Engineer: The target is a DUF559 domain-containing protein, with this sequence: MQRQWTRARQLRNASTDAERRLWYFLRRRQLAGHRFRRQYPLAGYIVDFICVPARLVIELDGGQHLDAIEYDERRSAALQREGYRVLRFWNDDVLLRTDDVMREIFRVLEEKSEA

The starting minibinder is: MKKKYYFVRIIYPYKNENYYTYRVINENGNERVVIGAKDVEEVVEKLKEKLGLKEVVVLSVEEEEEIR

Computed backbone of the complex, before any changes:
């Protein structure tokens, strides 16, 4: 008998691992002195990672949600009304391409620091 | 109301590397970045699979501008 929760558990584990991986590189201002926070309340939502001074939200996504697109669009619109840019990464990209993820975050942070 | 079509612009990094990463921006400005794929075809397949989309319409495929 195939275990019904195996896929859900694998997706949950990958999400936890991706969050830990990204936080390791964001914490303690190590990305060019920018301060990130985790699980931060904003605009009625809890965002995965945020840098408030840069108005940057980072969201990690496991995929596989038919109705998630409409929810994600409402969520992003609310955050954008507060002046935030939202970058979404799939969990496997965070785990497999961590250096590219960090480069992209740094690039966006540098754009926002320009006057 | 459910979307039937998902319209995107696909952007790939300037110049060469051992593998490709893509940026995808939908018509509402939602960004998915650092998407690992061997080509645009795989990006579209990943969008369909991971987001449960029936149809993805690619409006443009662009190279990101060179950074100084």
């Amino acid at each position: 008998m195939q275990r019904q929760w195996t896929r859900a558990r694998q997706l949950r584990n990958a999400s936890t691992d991706a969050e830990r991986r990204l936080w390791y590189f964001l914490r303690r201002r190590q990305l060019a002195g920018h301060r990130f926070r985790r699980q931060y309340p904003l605009a009625g939502y809890i965002v995965d990672f945020i840098c408030v001074p840069a108005r940057l939200v980072i969201e990690l996504d496991g995929g596989q949600h038919l109705d998630a697109i409409e929810y994600d669009e409402r969520r992003s619109a609310a955050l954008q009304r507060e002046g935030y840019r939202v970058l979404r990464f799939w969990n496997d990209d965070v785990l497999l391409r961590t250096d590219d993820v960090m480069r992209e975050i740094f690039r966006v942070l540098e754009e926002k620091s320009e006057a | 109301m459910k979307k039937k079509y998902y319209f995107v612009r696909i952007i790939y990094p300037y110049k060469n590397e051992n593998y490709y990463t893509y940026r995808v921006i939908n018509e509402n400005g939602n960004e998915r970045v650092v998407i690992g794929a061997k080509d645009v075809e795989e990006v579209v397949e990943k969008l369909k699979e991971k987001l449960g989309l029936k149809e993805v319409v690619v409006l443009s495929v662009e190279e990101e501008e060179e950074i100084r």

Analyst: Every structure and binding effect discussed here is computed rather than measured.

Engineer: How does E49D+L53S fare? Binder Glu49 has no steady target contact, while Leu53 rests against the target's Ile69.

Analyst: It is expected to hurt badly, leaving no reliable binding arrangement. Serine probably cannot replace leucine's hydrophobic contact, though the edits aren't separated.

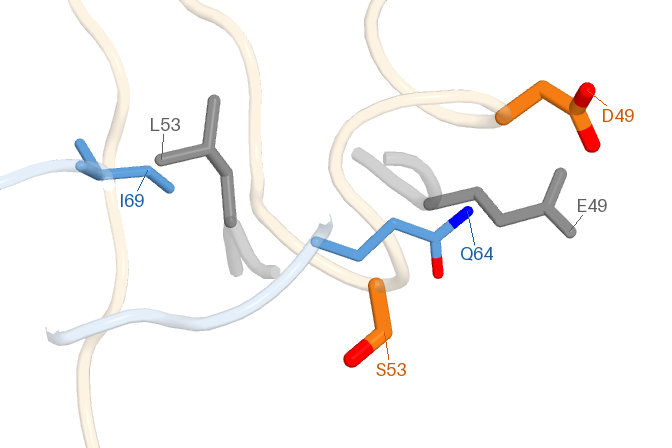
E49D+L53S near target Gln64 and Ile69, with old side chains gray, new ones orange and target residues blue. These views use one predicted model apiece and draw its polar contacts as dashes; the discussion ignores those that don't recur across predictions.

Engineer: What about T21D+V33Q+L51I? Binder Thr21 touches target Asp100, and Leu51 meets target Ile69 and Trp90. Our Val33 contacts the target's Leu87, Phe89 and Glu104, and pairs backbones with its Arg88.

Analyst: This should hurt severely, and the placement becomes uncertain. Aspartate may repel target Asp100, and polar glutamine seems ill suited to a largely hydrophobic patch.

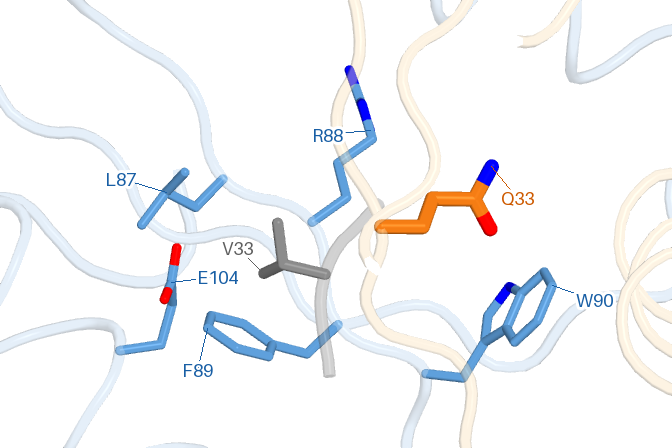
V33Q laid onto the earlier pose, near target Leu87, Phe89 and Glu104.

Engineer: And G36N? Our Gly36 makes a backbone hydrogen bond to target Asp93.

Analyst: That edit alone is predicted to hurt greatly. No dependable complex emerges, perhaps because this close approach leaves little room for a side chain.

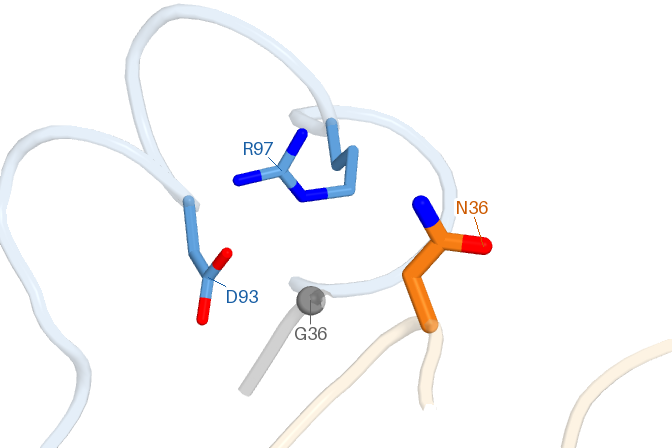
G36N near target Asp93 and Arg97.

Engineer: G29D changes a binder glycine that only grazes target Gln80.

Analyst: It is expected to hurt heavily, with no trustworthy docking. So faint a contact doesn't explain that; glycine may permit a backbone bend the binder needs.

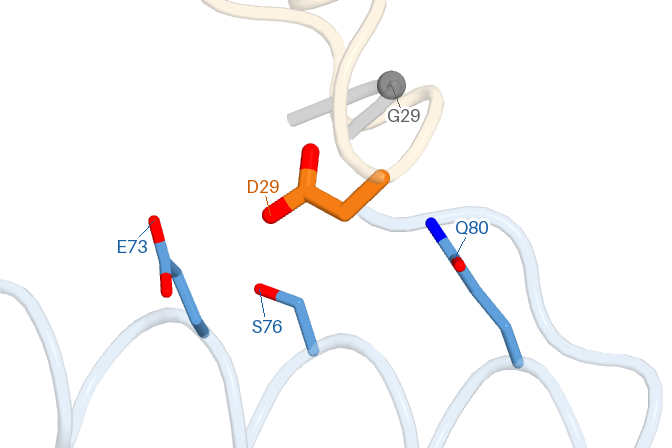
G29D near target Glu73, Ser76 and Gln80.

Engineer: Take E49K+L51V+I67M. Binder Glu49 lacks a steady partner, Leu51 covers target Ile69 and Trp90, and Ile67 leans on target Arg107.

Analyst: The combination is predicted to hurt, and its position is unresolved. Valine may be too short to span leucine's partners, but any of these edits could contribute.

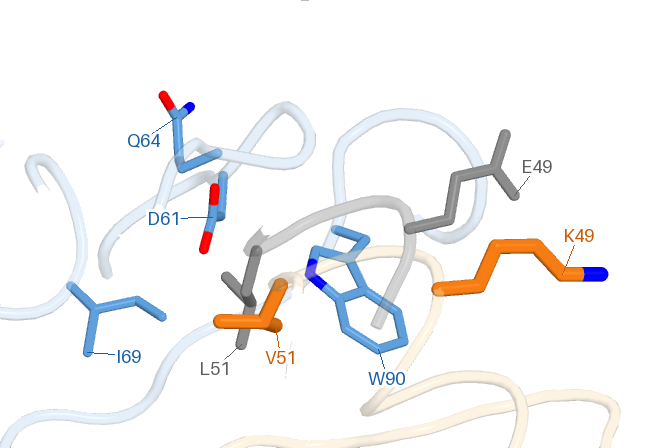
L51V and E49K near target Gln64, Ile69 and Trp90.

Engineer: What does N16R do? Our Asn16 sits in a loop without lasting target contact.

Analyst: It is expected to help, and this mutant becomes the reference. Arg16 forms a salt bridge with target Asp100, which apparently outweighs the like charge of target Arg103 nearby.

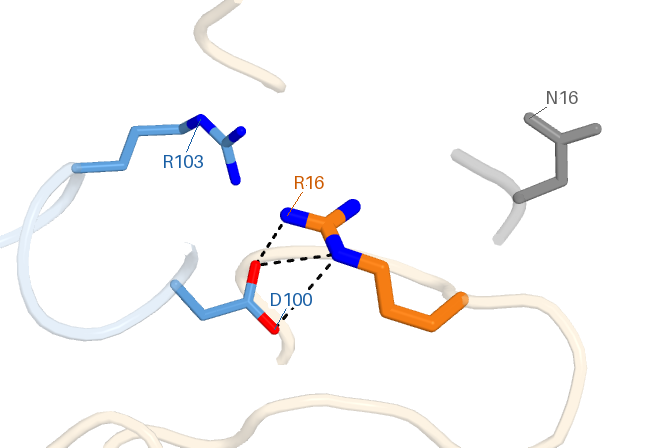
N16R near target Asp100 and Arg103, with the old binder laid onto the new pose.

Engineer: Consider G29H+V34H+I67W. Binder Gly29 and Ile67 just brush target Gln80 and Arg107, respectively. Our Val34 nestles against the target's Phe89, Asp100, Val101 and Glu104.

Analyst: These should hurt a great deal, with no convincing fit. Histidine may crowd valine's site, and Gly29 is again replaced in a mutant that fares poorly.

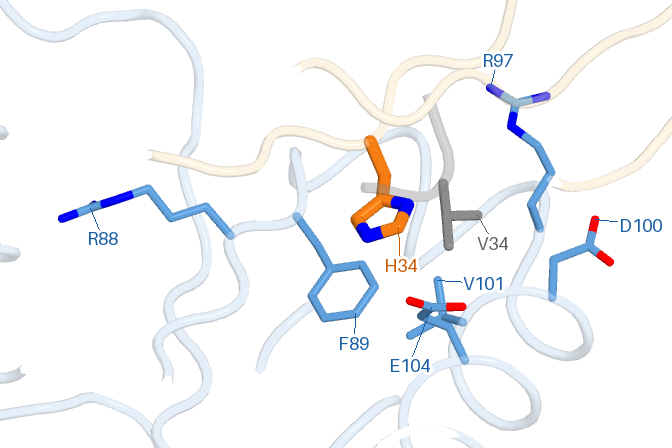
V34H laid onto the earlier pose, near target Phe89, Asp100, Val101 and Glu104.

Engineer: How about V33I+K46R? Binder Val33 still meets target Leu87, Arg88, Phe89 and Glu104. Our Lys46 lies against target Trp90, near the positive Arg97.

Analyst: The pair is predicted to hurt sharply, leaving the binder without a clear placement. Both edits keep the chemistry but add bulk, so the fit may be tight at either site.

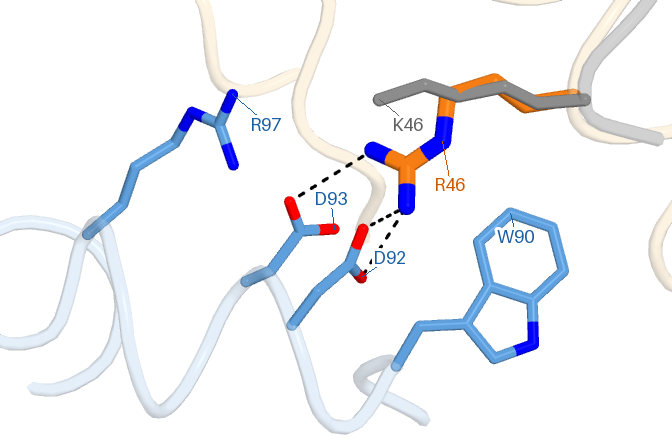
K46R near target Trp90, Asp92, Asp93 and Arg97.

Engineer: In Y6Q+Y14W+I35A, the outgoing Tyr6 touches target Ile69, Tyr14 has no steady contact, and Ile35 touches target Trp90.

Analyst: Together they are expected to help, giving a new reference. Our Ala35 sits against target Asp93 and Arg97, with backbone hydrogen bonds to both. Binder Trp14 and Tyr12 reach target Arg103, Ile10 meets target Arg107, and Lys15 pairs with target Asp100. Position 6 loses its contact, and binder Tyr19, Thr21 and Val33 give up target Arg97, Asp100 and Leu87, respectively. Smaller alanine may let the binder resettle, though no edit is isolated.

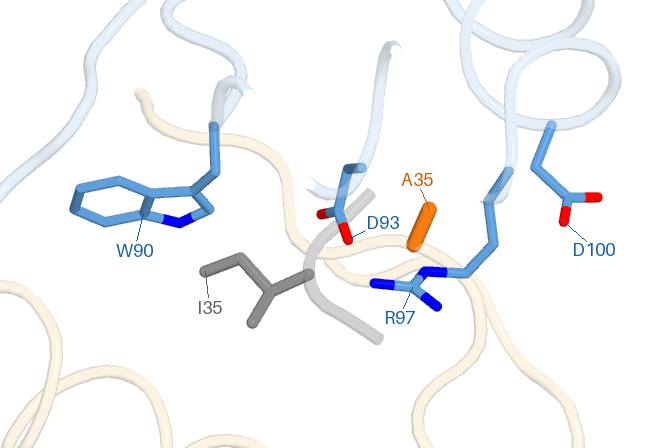
I35A near target Trp90, Asp93, Arg97 and Asp100.

Engineer: What of W14M+N30Y+A35Y? Binder Trp14 and Ala35 hold those new contacts, while Asn30 skims target Glu73, Ser76 and Gln80.

Analyst: This is expected to hurt considerably, and no reliable arrangement remains. One possibility is that tyrosine cannot fit where alanine approaches so closely.

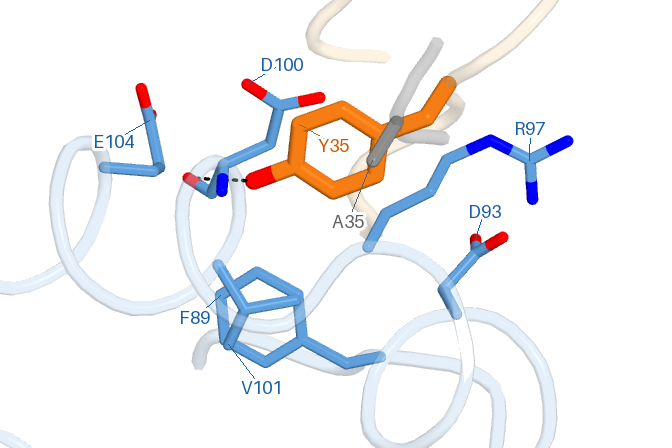
A35Y near target Phe89, Asp93, Arg97 and Val101.

Engineer: E64D shortens a binder residue that forms a salt bridge with target Arg107, near the like-charged Glu111.

Analyst: Predicted binding is about the same, so the reference stays. Aspartate keeps both interactions, and our Arg23 gains a bridge to target Glu111. Either acidic side chain seems to serve.

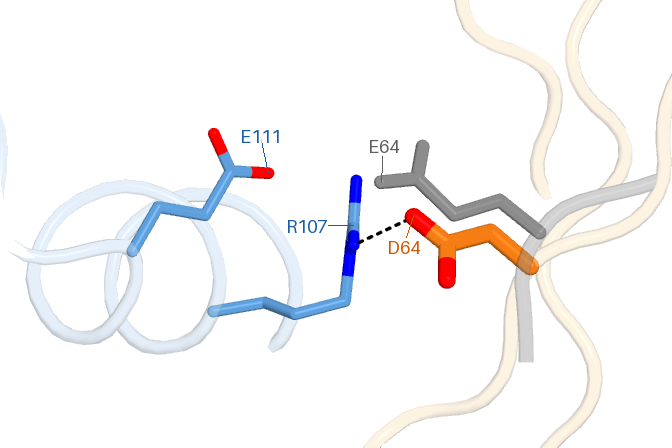
E64D near target Arg107 and Glu111.

Engineer: Now A35V+K46R+L51W. Binder Ala35 adjoins target Asp93 and Arg97, Lys46 bridges to that Asp93 near Arg97, and Leu51 touches target Ile69 and Trp90.

Analyst: They are predicted to hurt. Our Val35 adds target Asp100 and Val101, and Arg46 keeps its bridge while gaining target Trp90. Our Trp51 keeps target Ile69 but loses Trp90, which binder Val34 and Leu47 now touch. The extra bulk may shift the fit unfavorably despite the added contacts.

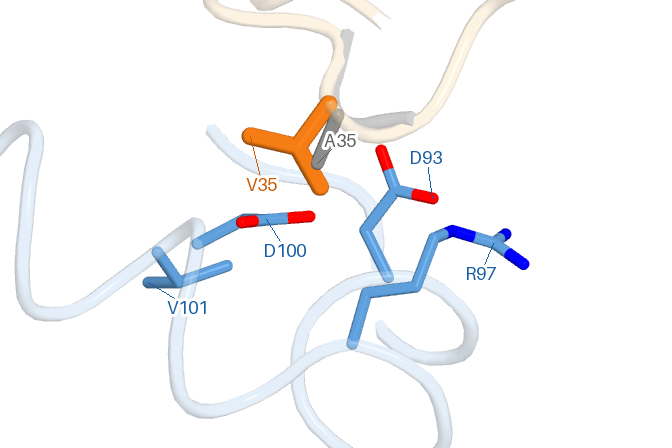
A35V near target Asp93, Arg97, Asp100 and Val101.

Engineer: And K3R+G52L? In the reference, neither Lys3 nor Gly52 steadily contacts the target.

Analyst: This mutant is expected to help and takes over as the reference. Our Arg3 lies against target Ile69 and forms a salt bridge with its Glu73. Our Leu52 covers the target's Gln64, His65 and Leu66. These gains probably outweigh binder Lys15 losing its bridge to target Asp100.

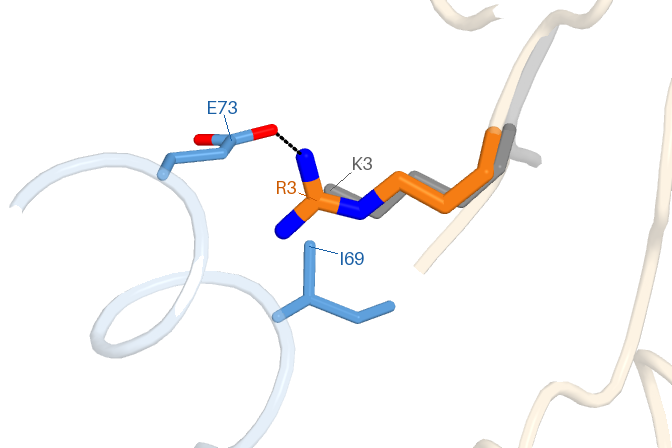
K3R near target Ile69 and Glu73.

Engineer: How does Q6Y+P13T+E49K compare? Binder Gln6 and Pro13 have no steady contacts, and Glu49 grazes target Gln64.

Analyst: It is predicted to hurt. Our Tyr6 regains target Ile69, Thr13 hydrogen-bonds to target Glu104 and touches Arg107, and Lys49 stays marginal. However, binder Ile10 and Glu66 leave target Arg107, and Tyr12 leaves target Arg103. Proline may have held that loop in a useful shape.

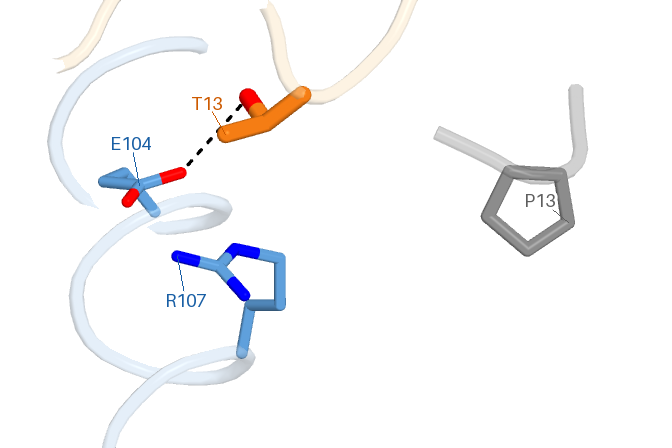
P13T near target Glu104 and Arg107, with the old binder laid onto the new pose.

Engineer: What about just Q6Y+P13T, replacing the same two noncontacting residues?

Analyst: This too is expected to hurt, so the loss doesn't require E49K. Binder Tyr6 and Thr13 reach target Ile69 and Arg107, but Ile10 and Tyr12 again lose their contacts, and our Arg3 leaves target Ile69. Either a reshaped loop or tyrosine displacing Arg3 could be responsible.

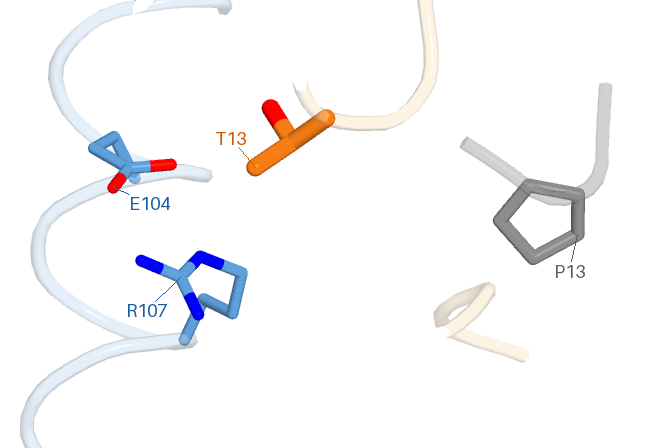
P13T near target Glu104 and Arg107, with the old binder overlaid on the new pose.

Engineer: Take Y19R+R23L. Binder Tyr19 touches and hydrogen-bonds to target Asp100. Our Arg23 bridges to target Glu104, close to its Arg85 and Arg107.

Analyst: The pair should help, according to the predictions, and is carried forward. Our Arg19 has no steady contact, and Leu23 only brushes target Arg85, Leu87, Glu104 and Arg107. Binder Val33 regains target Leu87, and Asn30 hydrogen-bonds to target Gln80. Removing a positive charge from between target arginines plausibly repays the lost bonds, though R23L isn't tested alone.

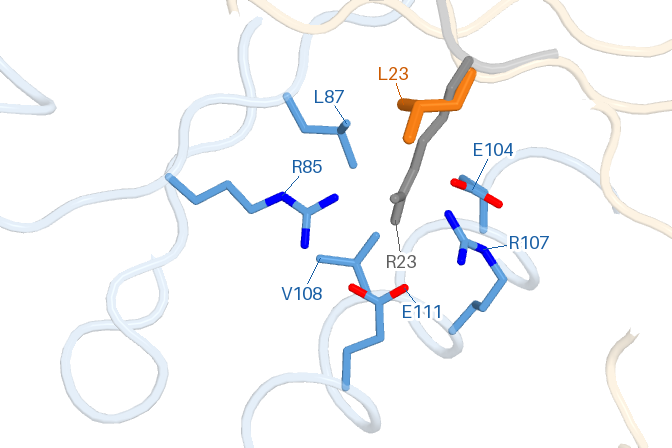
R23L near target Arg85, Leu87, Glu104 and Arg107.

Engineer: And R3M? Our Arg3 contacts target Ile69 and pairs with its Glu73.

Analyst: It is expected to make little difference, and the reference stands. Met3 keeps target Ile69 without the salt bridge, suggesting the charge is dispensable. Binder Asn28 settles against target Glu73, while Asn30 loses its bond to target Gln80.

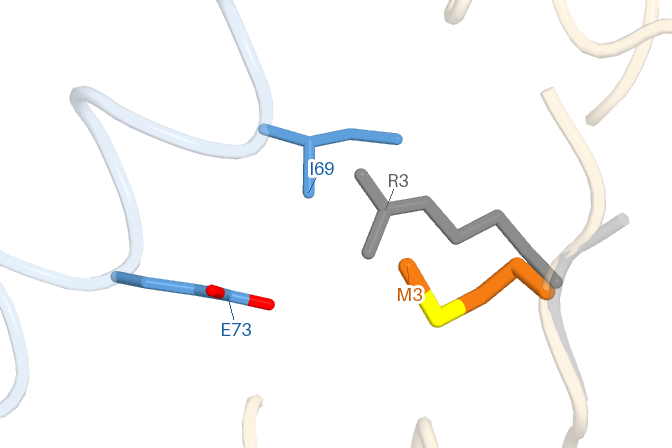
R3M near target Ile69 and Glu73.

Engineer: Which design comes out best overall?

Analyst: The one carrying K3R+Y6Q+Y14W+N16R+Y19R+R23L+I35A+G52L, predicted to bind far better than the start, with a confidently modelled interface: MKRKYQFVRIIYPWKRENRYTYLVINENGNERVVAGAKDVEEVVEKLKEKLLLKEVVVLSVEEEEEIR

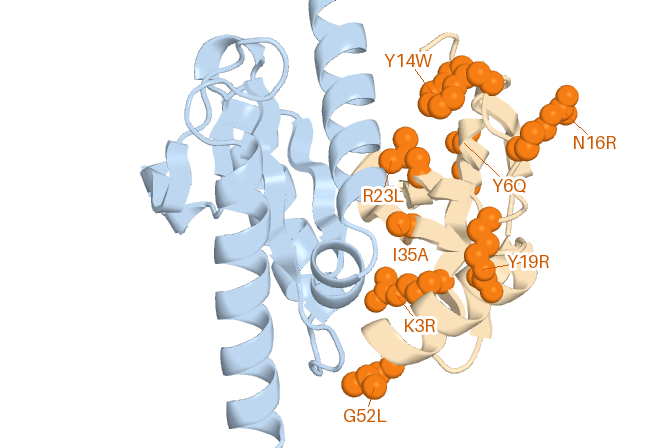
The final complex, with the target pale blue, the binder pale orange and side chains changed from the start as orange spheres.

Engineer: What does this target want from a binder?

Analyst: The predictions favor a strand that pairs backbones with target Arg88 through binder Glu31 and Val33. Along it, Glu31 complements target Arg85, Arg32 bridges to target Asp61 and Asp72, and compact Val33 covers target Leu87 and Phe89. Small Ala35 suits the approach to target Asp93 and Arg97.

They also favor binder leucines at 51 to 53 against target Leu66, Ile69 and Trp90, and lysines at 46 and 50 by target Trp90 and Asp92. Binder position 3 takes arginine or methionine beside target Ile69. Our Ile10, Tyr12 and an acid at 64 engage target Arg103 and Arg107. Arg16 is expected to help, although its bridge is absent from the final model.

The clearest things to avoid are replacing binder Gly29 or Gly36. Evidence from combined edits also argues against enlarging binder positions 33 to 35, replacing Pro13 or Leu51, and keeping a positive charge at 23.